The target is a DUF3828 domain-containing protein from Erwiniaceae.

Target sequence: MKKWLLMLVTAIVAFGATAAEHNNDPQSTSLAFYNWYLTALSKEESPIDEHDPLLNEYVTQRLLQKINLLIKSPDGMDDDYFLQDQDYSDGWVNNVSVSRFTYNGKRAAGDVTLGRDPSDRQHLLVTLVHERDGWKIDEVQPESSER

Starting nanobody, numbered sequentially along its chain: EVQLVESGGGLVQPGGSLRLSCAASGFKFGGLYIIHWVRRAPGKGEELVARIRPYIGITYYADSVKGRFTISADISKNTAYLQMNSLRVEDTAVYYCARPESRSGSYSGGERSFHWGQGTLVTVSS

Structure prediction before any mutation:
């Protein structure tokens, strides 16, 4: 009985690590998120407006609640929060790169670049927090291309 | 190329109604874009009239038009509408459909610019 339970717990841990692969580190989380997000936008979907349940895998509840308040505000959040721009480019789809991230305790921050063409790129500073079920995006800010 | 074309303006008596249309091309109403109706009265600056997120239908109205004007969008026609009821003389203005301009590749924290249509004149007069 106890040996069987130990073997099941070990197997669950191994599956848990595999199942949460994109949440294992801030770089993987950010890359997986933006690839998924841009693909959804290219299909004329709106993960934010649809309350897509995949947002909960990538993004903190704190940030999702902040975004909802911004949408309802008088200004209505003219920019897409995750893009920090009112549009995306087809050239960004499948062209996401991430930098090495700097860690401070349960927080990490680093650069995400959307697109390859210097004339058609978006630069973002992405901050993640480490929660019980992995790294999640907690803040996105625009960044100068002068890095 | 982003284009916005307004139509439906005209002369109407106080208390009357008009429906403005804004046909968009060069982008699709989807989950990204917020569509604005803005007006400019003679000798006055720009006033936001109404705003819509077309995908989910969340709206905002200026206090001056609440309860009289209704913004809507038809995503399948890529068109936004402004239904104007109980029109008053102070509603006389050129009405513009607008979409905020992309800032791709950089951040501009202080300045907003828009893609504008040519505008449609609404005159409310006896």
């Amino acid at each position: 009985m106890k040996k069987w339970l130990l073997m099941l717990v070990t197997a669950i841990v191994a599956f848990g690590a595999t199942a949460a692969e994109h949440n294992n580190d801030p770089q993987s989380t950010s890359l997986a998120f933006y690839n998924w997000y841009l693909t959804a936008l290219s299909k004329e979907e709106s993960p934010i407006d649809e309350h897509d349940p995949l947002l909960n895998e990538y993004v903190t509840q704190r940030l999702l609640q902040k975004i909802n308040l911004l949408i309802k505000s008088p200004d209505g959040m003219d920019d897409d929060y995750f893009l920090q721009d009112q549009d995306y480019s087809d050239g960004w789809v499948n062209n996401v790169s991430v930098s090495r991230f700097t860690y401070n305790g349960k927080r990490a921050a680093g650069d995400v670049t959307l697109g390859r063409d210097p004339s058609d790129r978006q630069h973002l500073l992405v901050t993640l927090v480490h929660e019980r079920d992995g790294w999640k995006i907690d803040e996105v800010q625009p960044e100068s291309s002068e890095r | 190329e982003v284009q916005l074309v307004e139509s439906g303006g005209g002369l109407v008596q106080p208390g009357g109604s008009l429906r403005l249309s804004c046909a968009a091309s060069g982008f699709k109403f989807g989950g990204l874009y917020i569509i604005h109706w803005v007006r400019r009265a003679p000798g006055k600056g720009e006033e936001l009239v109404a705003r819509i997120r077309p995908y989910i239908g969340i709206t905002y109205y200026a206090d001056s038009v609440k309860g009289r004007f209704t913004i809507s969008a038809d995503i399948s026609k890529n068109t936004a509408y402004l239904q104007m009821n109980s029109l008053r003389v102070e509603d006389t203005a050129v009405y513009y459909c607008a979409r905020p301009e992309s800032r791709s590749g950089s951040y501009s924290g202080g300045e907003r610019s828009f893609h504008w249509g040519q505008g449609t004149l609404v005159t409310v007069s006896s």

Every structure and every shift in binding described here comes from computation, not from measurement.

Is the binder's G31S mutant a weaker or stronger partner for the target than the starting design?

Prediction: Weaker, it appears. G31 in CDR1 only grazes target S46 and D49, and with serine there the binder cannot be placed reliably. Such faint contacts explain little, though the loop may need glycine's small size or backbone freedom. The change is dropped.

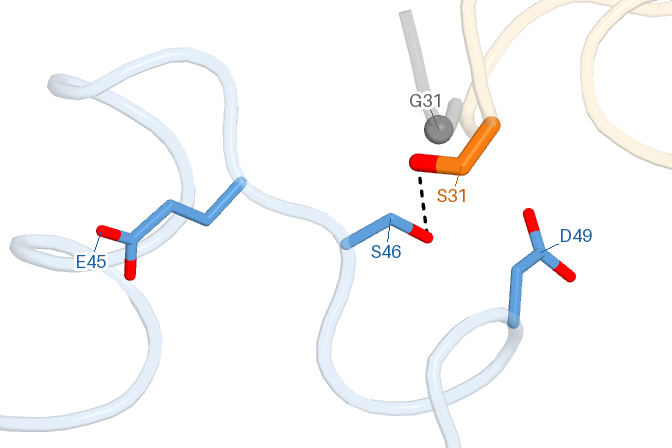
G31S near target E45, S46 and D49, with the old side chain in gray, the new one in orange and target residues in blue. Only one of the repeated predictions is pictured each time, with dashes for its possible hydrogen bonds; the text goes by what most predictions agree on, which may be fewer bonds.

Are K28Y and L32K, made together in CDR1, a gain, a loss or a wash?

Prediction: A loss. Binder K28 forms a salt bridge with target E44, while L32 rests against target L41 and D87. The mutant has no dependable pose. Giving up either the charge pair or the nonpolar contact could be responsible, and the starting design stays.

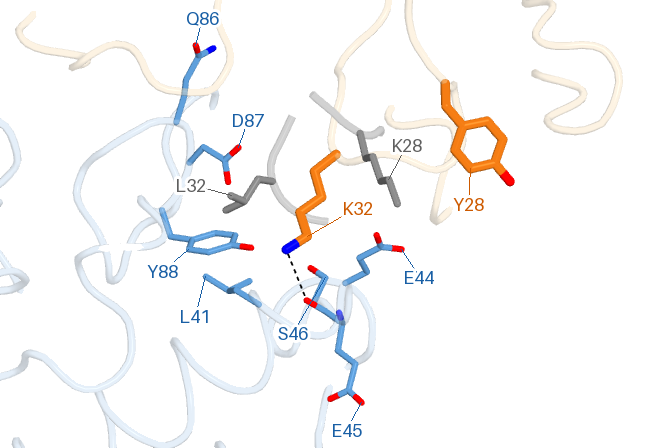
K28Y and L32K with target residues including L41, E44 and D87.

Does I56H make the nanobody a weaker binder of the target?

Prediction: Yes, weaker. I56 in CDR2 lies against target D49, and the histidine mutant yields no trustworthy complex. An aliphatic side chain may fit this spot better than a polar ring, so isoleucine stays.

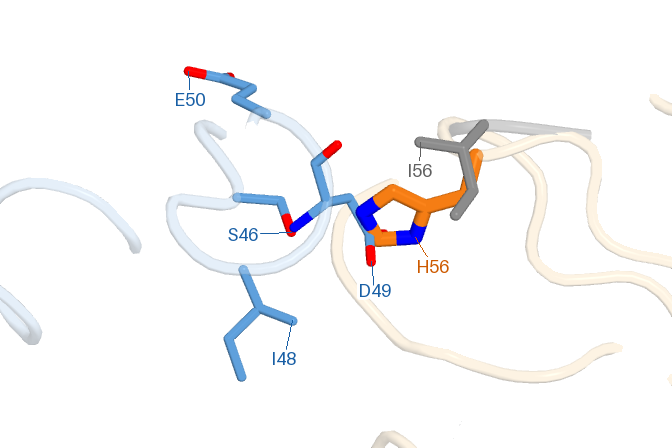
I56H laid onto the earlier design's pose, with target S46, I48, D49 and E50.

With L32H, is binding to the target increased, decreased or unchanged?

Prediction: Decreased. Replacing the leucine that touches target L41 and D87 again leaves the binding mode uncertain, this time with no second change involved. Position 32 seems to prefer something more hydrophobic than histidine, and the mutant is set aside.

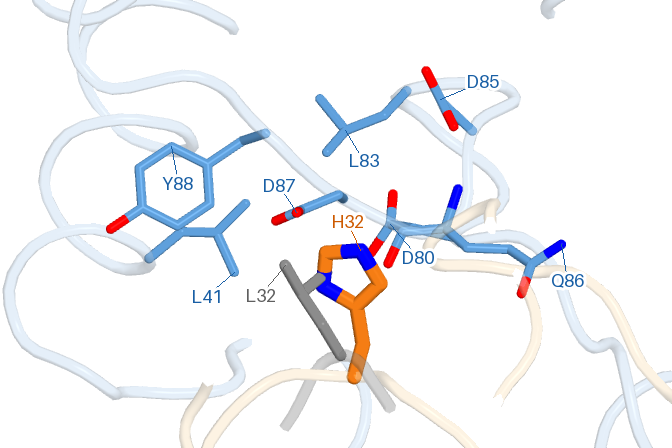
L32H laid onto the earlier design's pose, with target residues including L41, D80, D87 and Y88.

For the G30F mutant, in which direction does binding move, if at all?

Prediction: Upward; binding improves. G30 in CDR1 has no lasting contact, whereas phenylalanine lies along target loop residues E44, E45 and S46. The ring probably helps by covering surface that glycine cannot reach, since even glutamates offer nonpolar carbons.

Elsewhere, binder R112 trades its packing against target D78 for a salt bridge with target D79. Binder K28 loses its bridge to target E44, and binder L32 leaves target L41. G30F is carried forward in the best design so far.

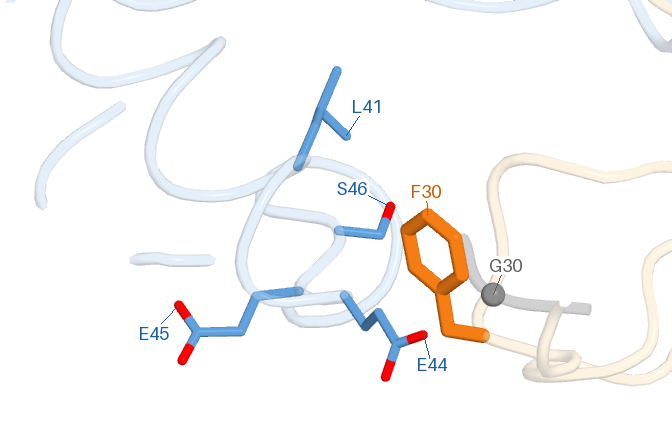
G30F with target L41, E44, E45 and S46.

Does adding I34V and S104K to that design raise binding?

Prediction: It doesn't; it lowers it. At CDR1 position 34, valine brushes target M77 and D78 much as isoleucine does. S104 in CDR3 skims target D85, W92 and S119 to R121, while lysine skims only S119 and D120. Binder S113 loses a backbone hydrogen bond to target Q86, and binder R53 gains a bond to the backbone of target M77. These shifts do not show which change is responsible, and neither is kept.

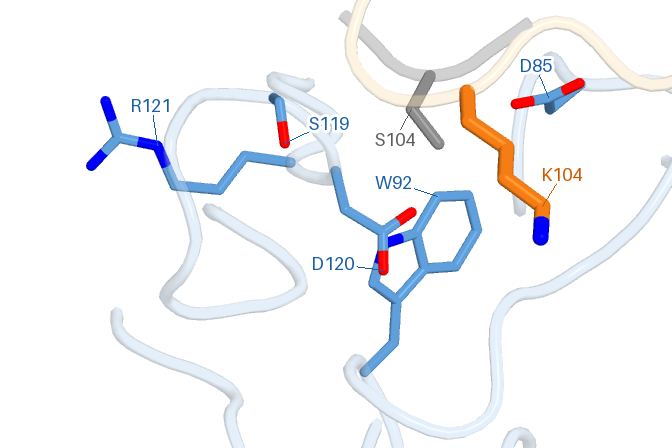
S104K with target D85, W92, S119, D120 and R121.

Is the L32F mutant a weaker or stronger partner than the best design so far?

Prediction: Stronger, it appears. In the G30F design, leucine meets target D80, D87 and Y88. With phenylalanine the pose shifts: the ring settles among target I48, M77, D79, D80 and Q86, and the residue's backbone hydrogen-bonds to that of Q86. A large nonpolar ring plausibly suits I48 and M77 in a way that histidine or lysine cannot.

Binder F30 leaves target E45 and reaches target D87 and Y88, and binder K28 regains its salt bridge to target E44. Binder Y33 gives up a hydrogen bond to target D87, and binder R53 parts from target I71. L32F is kept.

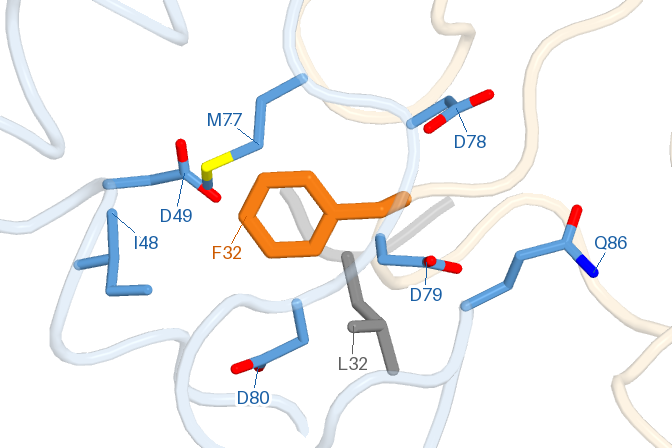
L32F with target residues including I48, M77, D79, D80 and Q86.

A quick check on R103Y: gain, loss or wash?

Prediction: Loss. R103 in CDR3 leans on target Q122, while tyrosine finds no consistent partner. The change also removes a positive charge near an acidic surface, which may matter given that R103 pairs with target D79 in the starting design. Arginine stays.

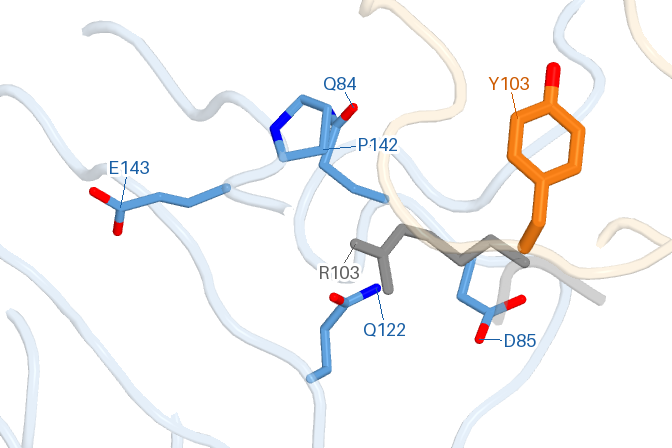
R103Y with target Q84, D85, Q122, P142 and E143.

Do P100L and S102N, both in CDR3, make the nanobody a weaker binder?

Prediction: No, a stronger one. Leucine keeps the backbone hydrogen bond that P100 makes to target Q86 and adds packing against target D78. S102 only brushes target D85 and Q86, whereas the longer asparagine hydrogen-bonds to D85. Either new contact could account for the gain, so neither change takes the credit alone. Both join G30F and L32F in the best design so far.

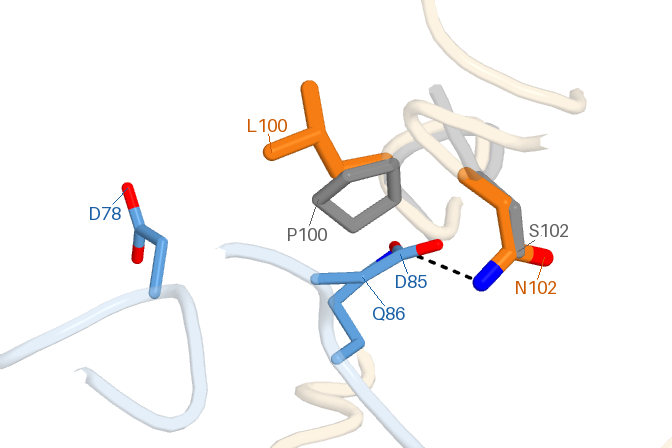
P100L and S102N with target D78, D85 and Q86.

Does R112P leave binding increased, decreased or unchanged?

Prediction: Greatly decreased. R112 in CDR3 forms salt bridges with target D79 and D85, and proline makes no sustained contact. Binder N102 and R103 also lose their hydrogen bonds to target D85, and R103 loses its bridge to target D79. Proline removes the charge and restricts the backbone, which may explain why the damage spreads along the loop. R112 is retained.

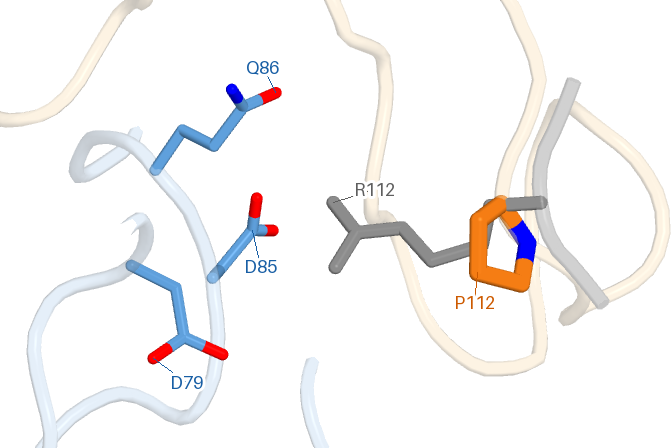
R112P with target D79, D85 and Q86.

Which way, if any, does binding move when F30E and F32N are combined?

Prediction: Sharply downward. Binder F30 now sits against target L41, E44, D87 and Y88, and binder F32 fills the site around target I48 and M77. With both rings replaced by polar groups, no convincing complex emerges. Lost hydrophobic packing is a likely cause, perhaps worsened by placing glutamate near target acids, but the two changes cannot be separated here. Both phenylalanines stay.

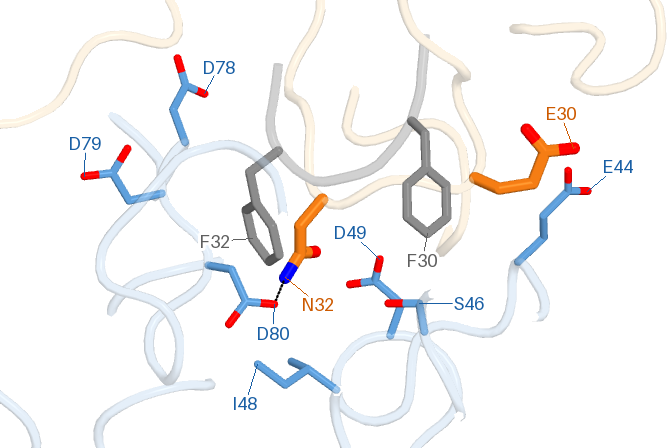
F30E and F32N with target residues including E44, I48, D79 and D80.

Does I34V on its own raise binding?

Prediction: It doesn't; binding is about flat. Isoleucine's light touch on target M77 and D78 fades with the shorter valine, and binder R51 stops packing against target D75, at little apparent cost. This hints that S104K is the harmful half of the earlier pair, although the surrounding design now differs. The best design so far keeps I34.

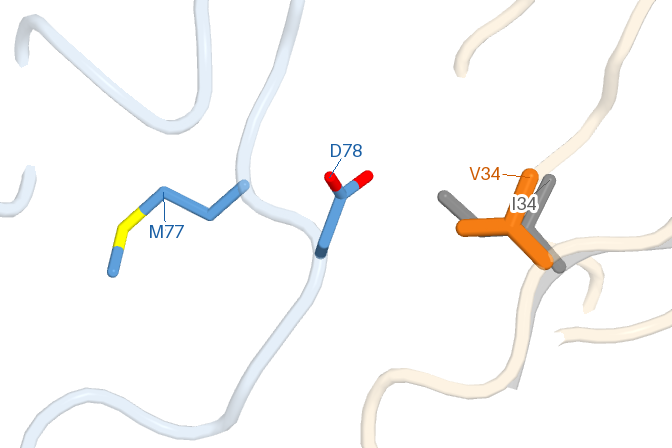
I34V with target M77 and D78.

Is the N102Y mutant a weaker or stronger partner for the target?

Prediction: Much weaker, it appears. Asparagine's hydrogen bond to target D85 disappears, tyrosine gains no firm contact, and the pose shifts. Binder R103 and S104 lose their backbone bonds to target D85, as does binder G105 to target R121. New contacts from binder L100 to target Q86 and from binder R112 to target D78 do not compensate. The ring is probably too bulky for this stretch of CDR3 to lie close to the target, and N102 stays.

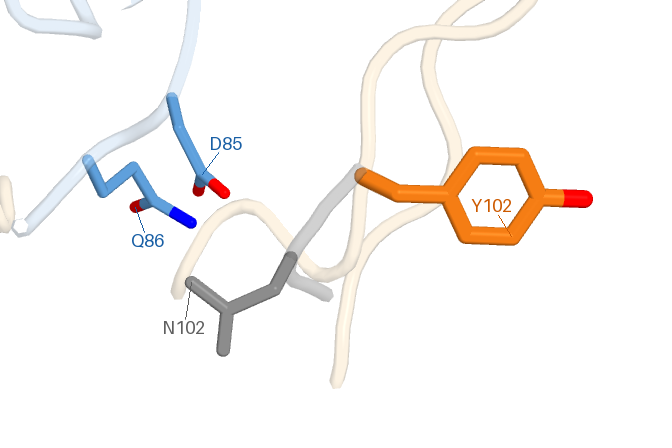
N102Y with target D85 and Q86.

Is F32L, which restores the original leucine, a gain, a loss or a wash?

Prediction: A large loss. Without the ring that lodges among target I48, M77, D79, D80 and Q86, the binder has no well-defined placement. Leucine does support a pose in earlier designs, so the present arrangement may depend more heavily on the larger side chain. F32 is retained.

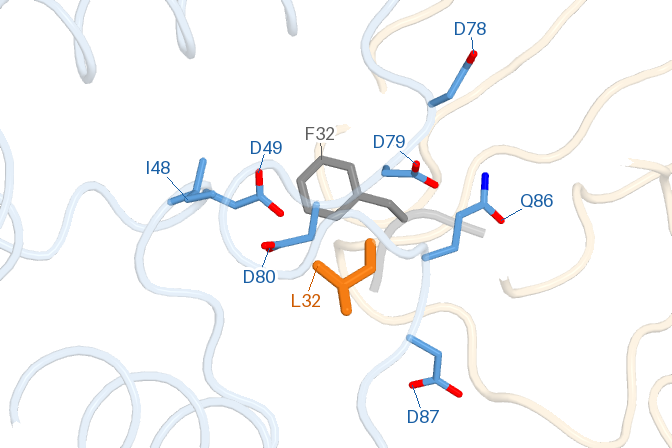
F32L with target residues including I48, D79, D80 and Q86.

Does Y107T make the nanobody a weaker binder?

Prediction: No, binding is essentially unchanged. Y107 in CDR3 rests on target P142, while threonine has no regular partner, and the backbone bond between binder G105 and target R121 also goes. Both contacts therefore seem dispensable. With nothing gained, the change is not carried forward.

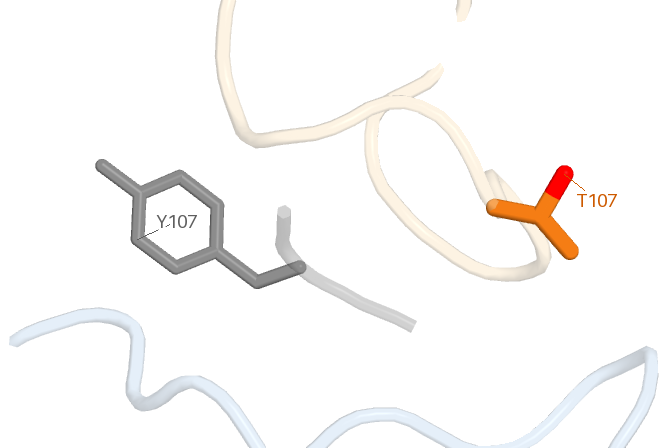
Y107T with the old binder laid onto the new pose and no target residue close enough to be drawn.

With I56R, is binding increased, decreased or unchanged?

Prediction: Greatly decreased. Binder I56 lies against target D49, so arginine might seem to offer a salt bridge, yet the mutant cannot be positioned with confidence. Together with I56H, this suggests that a compact nonpolar shape matters more here than complementary charge. Target D49 also already has a partner in binder R53. Isoleucine stays.

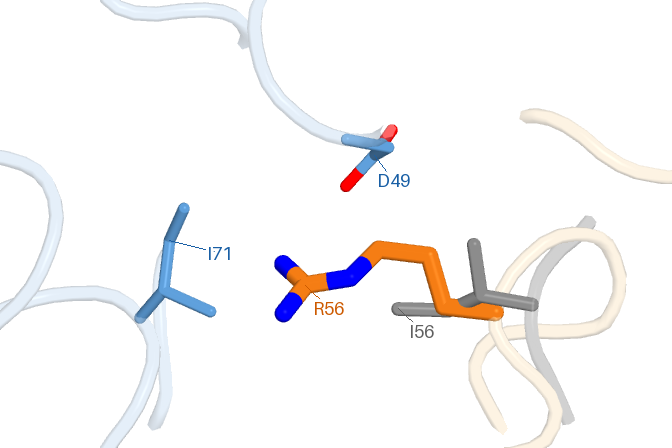
I56R laid onto the earlier design's pose, with target D49 and I71.

For the I34L mutant, what is the direction of any change in binding?

Prediction: Downward; binding deteriorates. Leucine presses against target D78, where isoleucine only skims target M77 and D78, and binder Y107 comes off target P142. The contacts do not readily explain the result, since Y107T loses that same contact harmlessly. As valine is tolerated, position 34 may prefer a side chain that branches next to the backbone. The change is dropped.

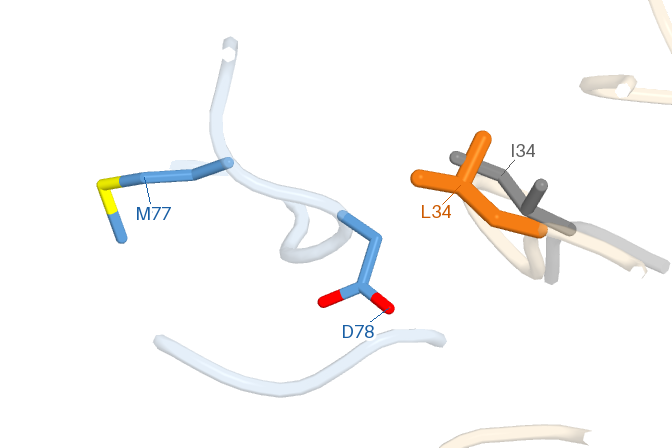
I34L with target M77 and D78.

Does F30S raise binding?

Prediction: It doesn't; it lowers it sharply. Serine holds none of the ring's contacts with target L41, E44, D87 and Y88. Binder F32 also loses its packing against target I48 and Q86, and binder G105 loses its backbone bond to target R121. In CDR2, Y55 gains a hydrogen bond to target E50 and Y60 meets target P74, without making up the difference. F30 appears both to cover its own patch and to help seat F32, and it is retained.

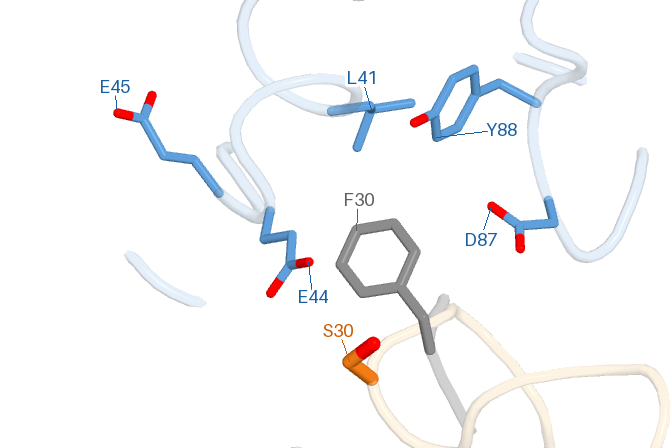
F30S with target L41, E44, E45, D87 and Y88.

The best design overall carries G30F, L32F, P100L and S102N. It is predicted to bind far better than the starting nanobody, with moderate confidence in the modelled interface.

Final sequence: EVQLVESGGGLVQPGGSLRLSCAASGFKFFGFYIIHWVRRAPGKGEELVARIRPYIGITYYADSVKGRFTISADISKNTAYLQMNSLRVEDTAVYYCARLENRSGSYSGGERSFHWGQGTLVTVSS

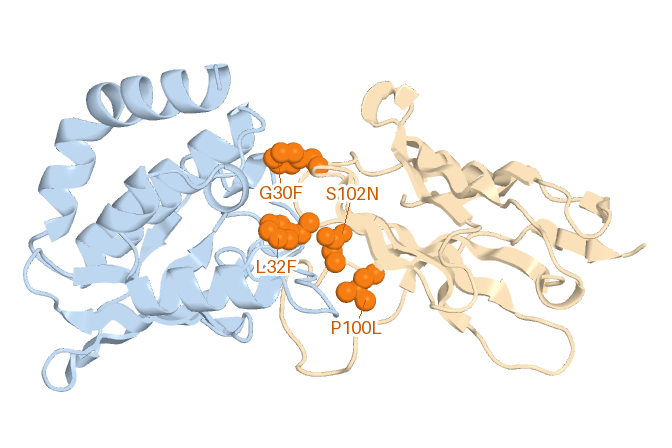
The whole final complex, with the target in pale blue, the binder in pale orange and the side chains that differ from the start as orange spheres.

Although this target's binding surface is rich in acids, the predictions favor large nonpolar rings in CDR1: F30 against target L41, E44, D87 and Y88, and F32 against target I48, M77 and the neighboring loop. In CDR3 they favor a close, polar fit. The backbone of binder residues 100 and 101 bonds to target Q86, and that of 103 and 104 to target D85. Leucine at 100 and asparagine at 102 are favored as a pair, along with arginine at 103 and 112, both pairing with target D79 and the latter also with target D85.

In CDR2, the modelled interface has R53 paired with target D49, the aliphatic I56 beside it, and R51 bonded to the backbone of target P74 and D75. Binder position 34 accepts isoleucine or valine, position 107 tolerates threonine, and glycine fares better than serine at 31 in the starting design.

The predictions argue against smaller or polar replacements at binder positions 30 and 32, leucine at 34, tyrosine at 102 or 103, and proline at 112. They also disfavor histidine or arginine at 56: a nearby target acid is not reason enough to add a basic side chain.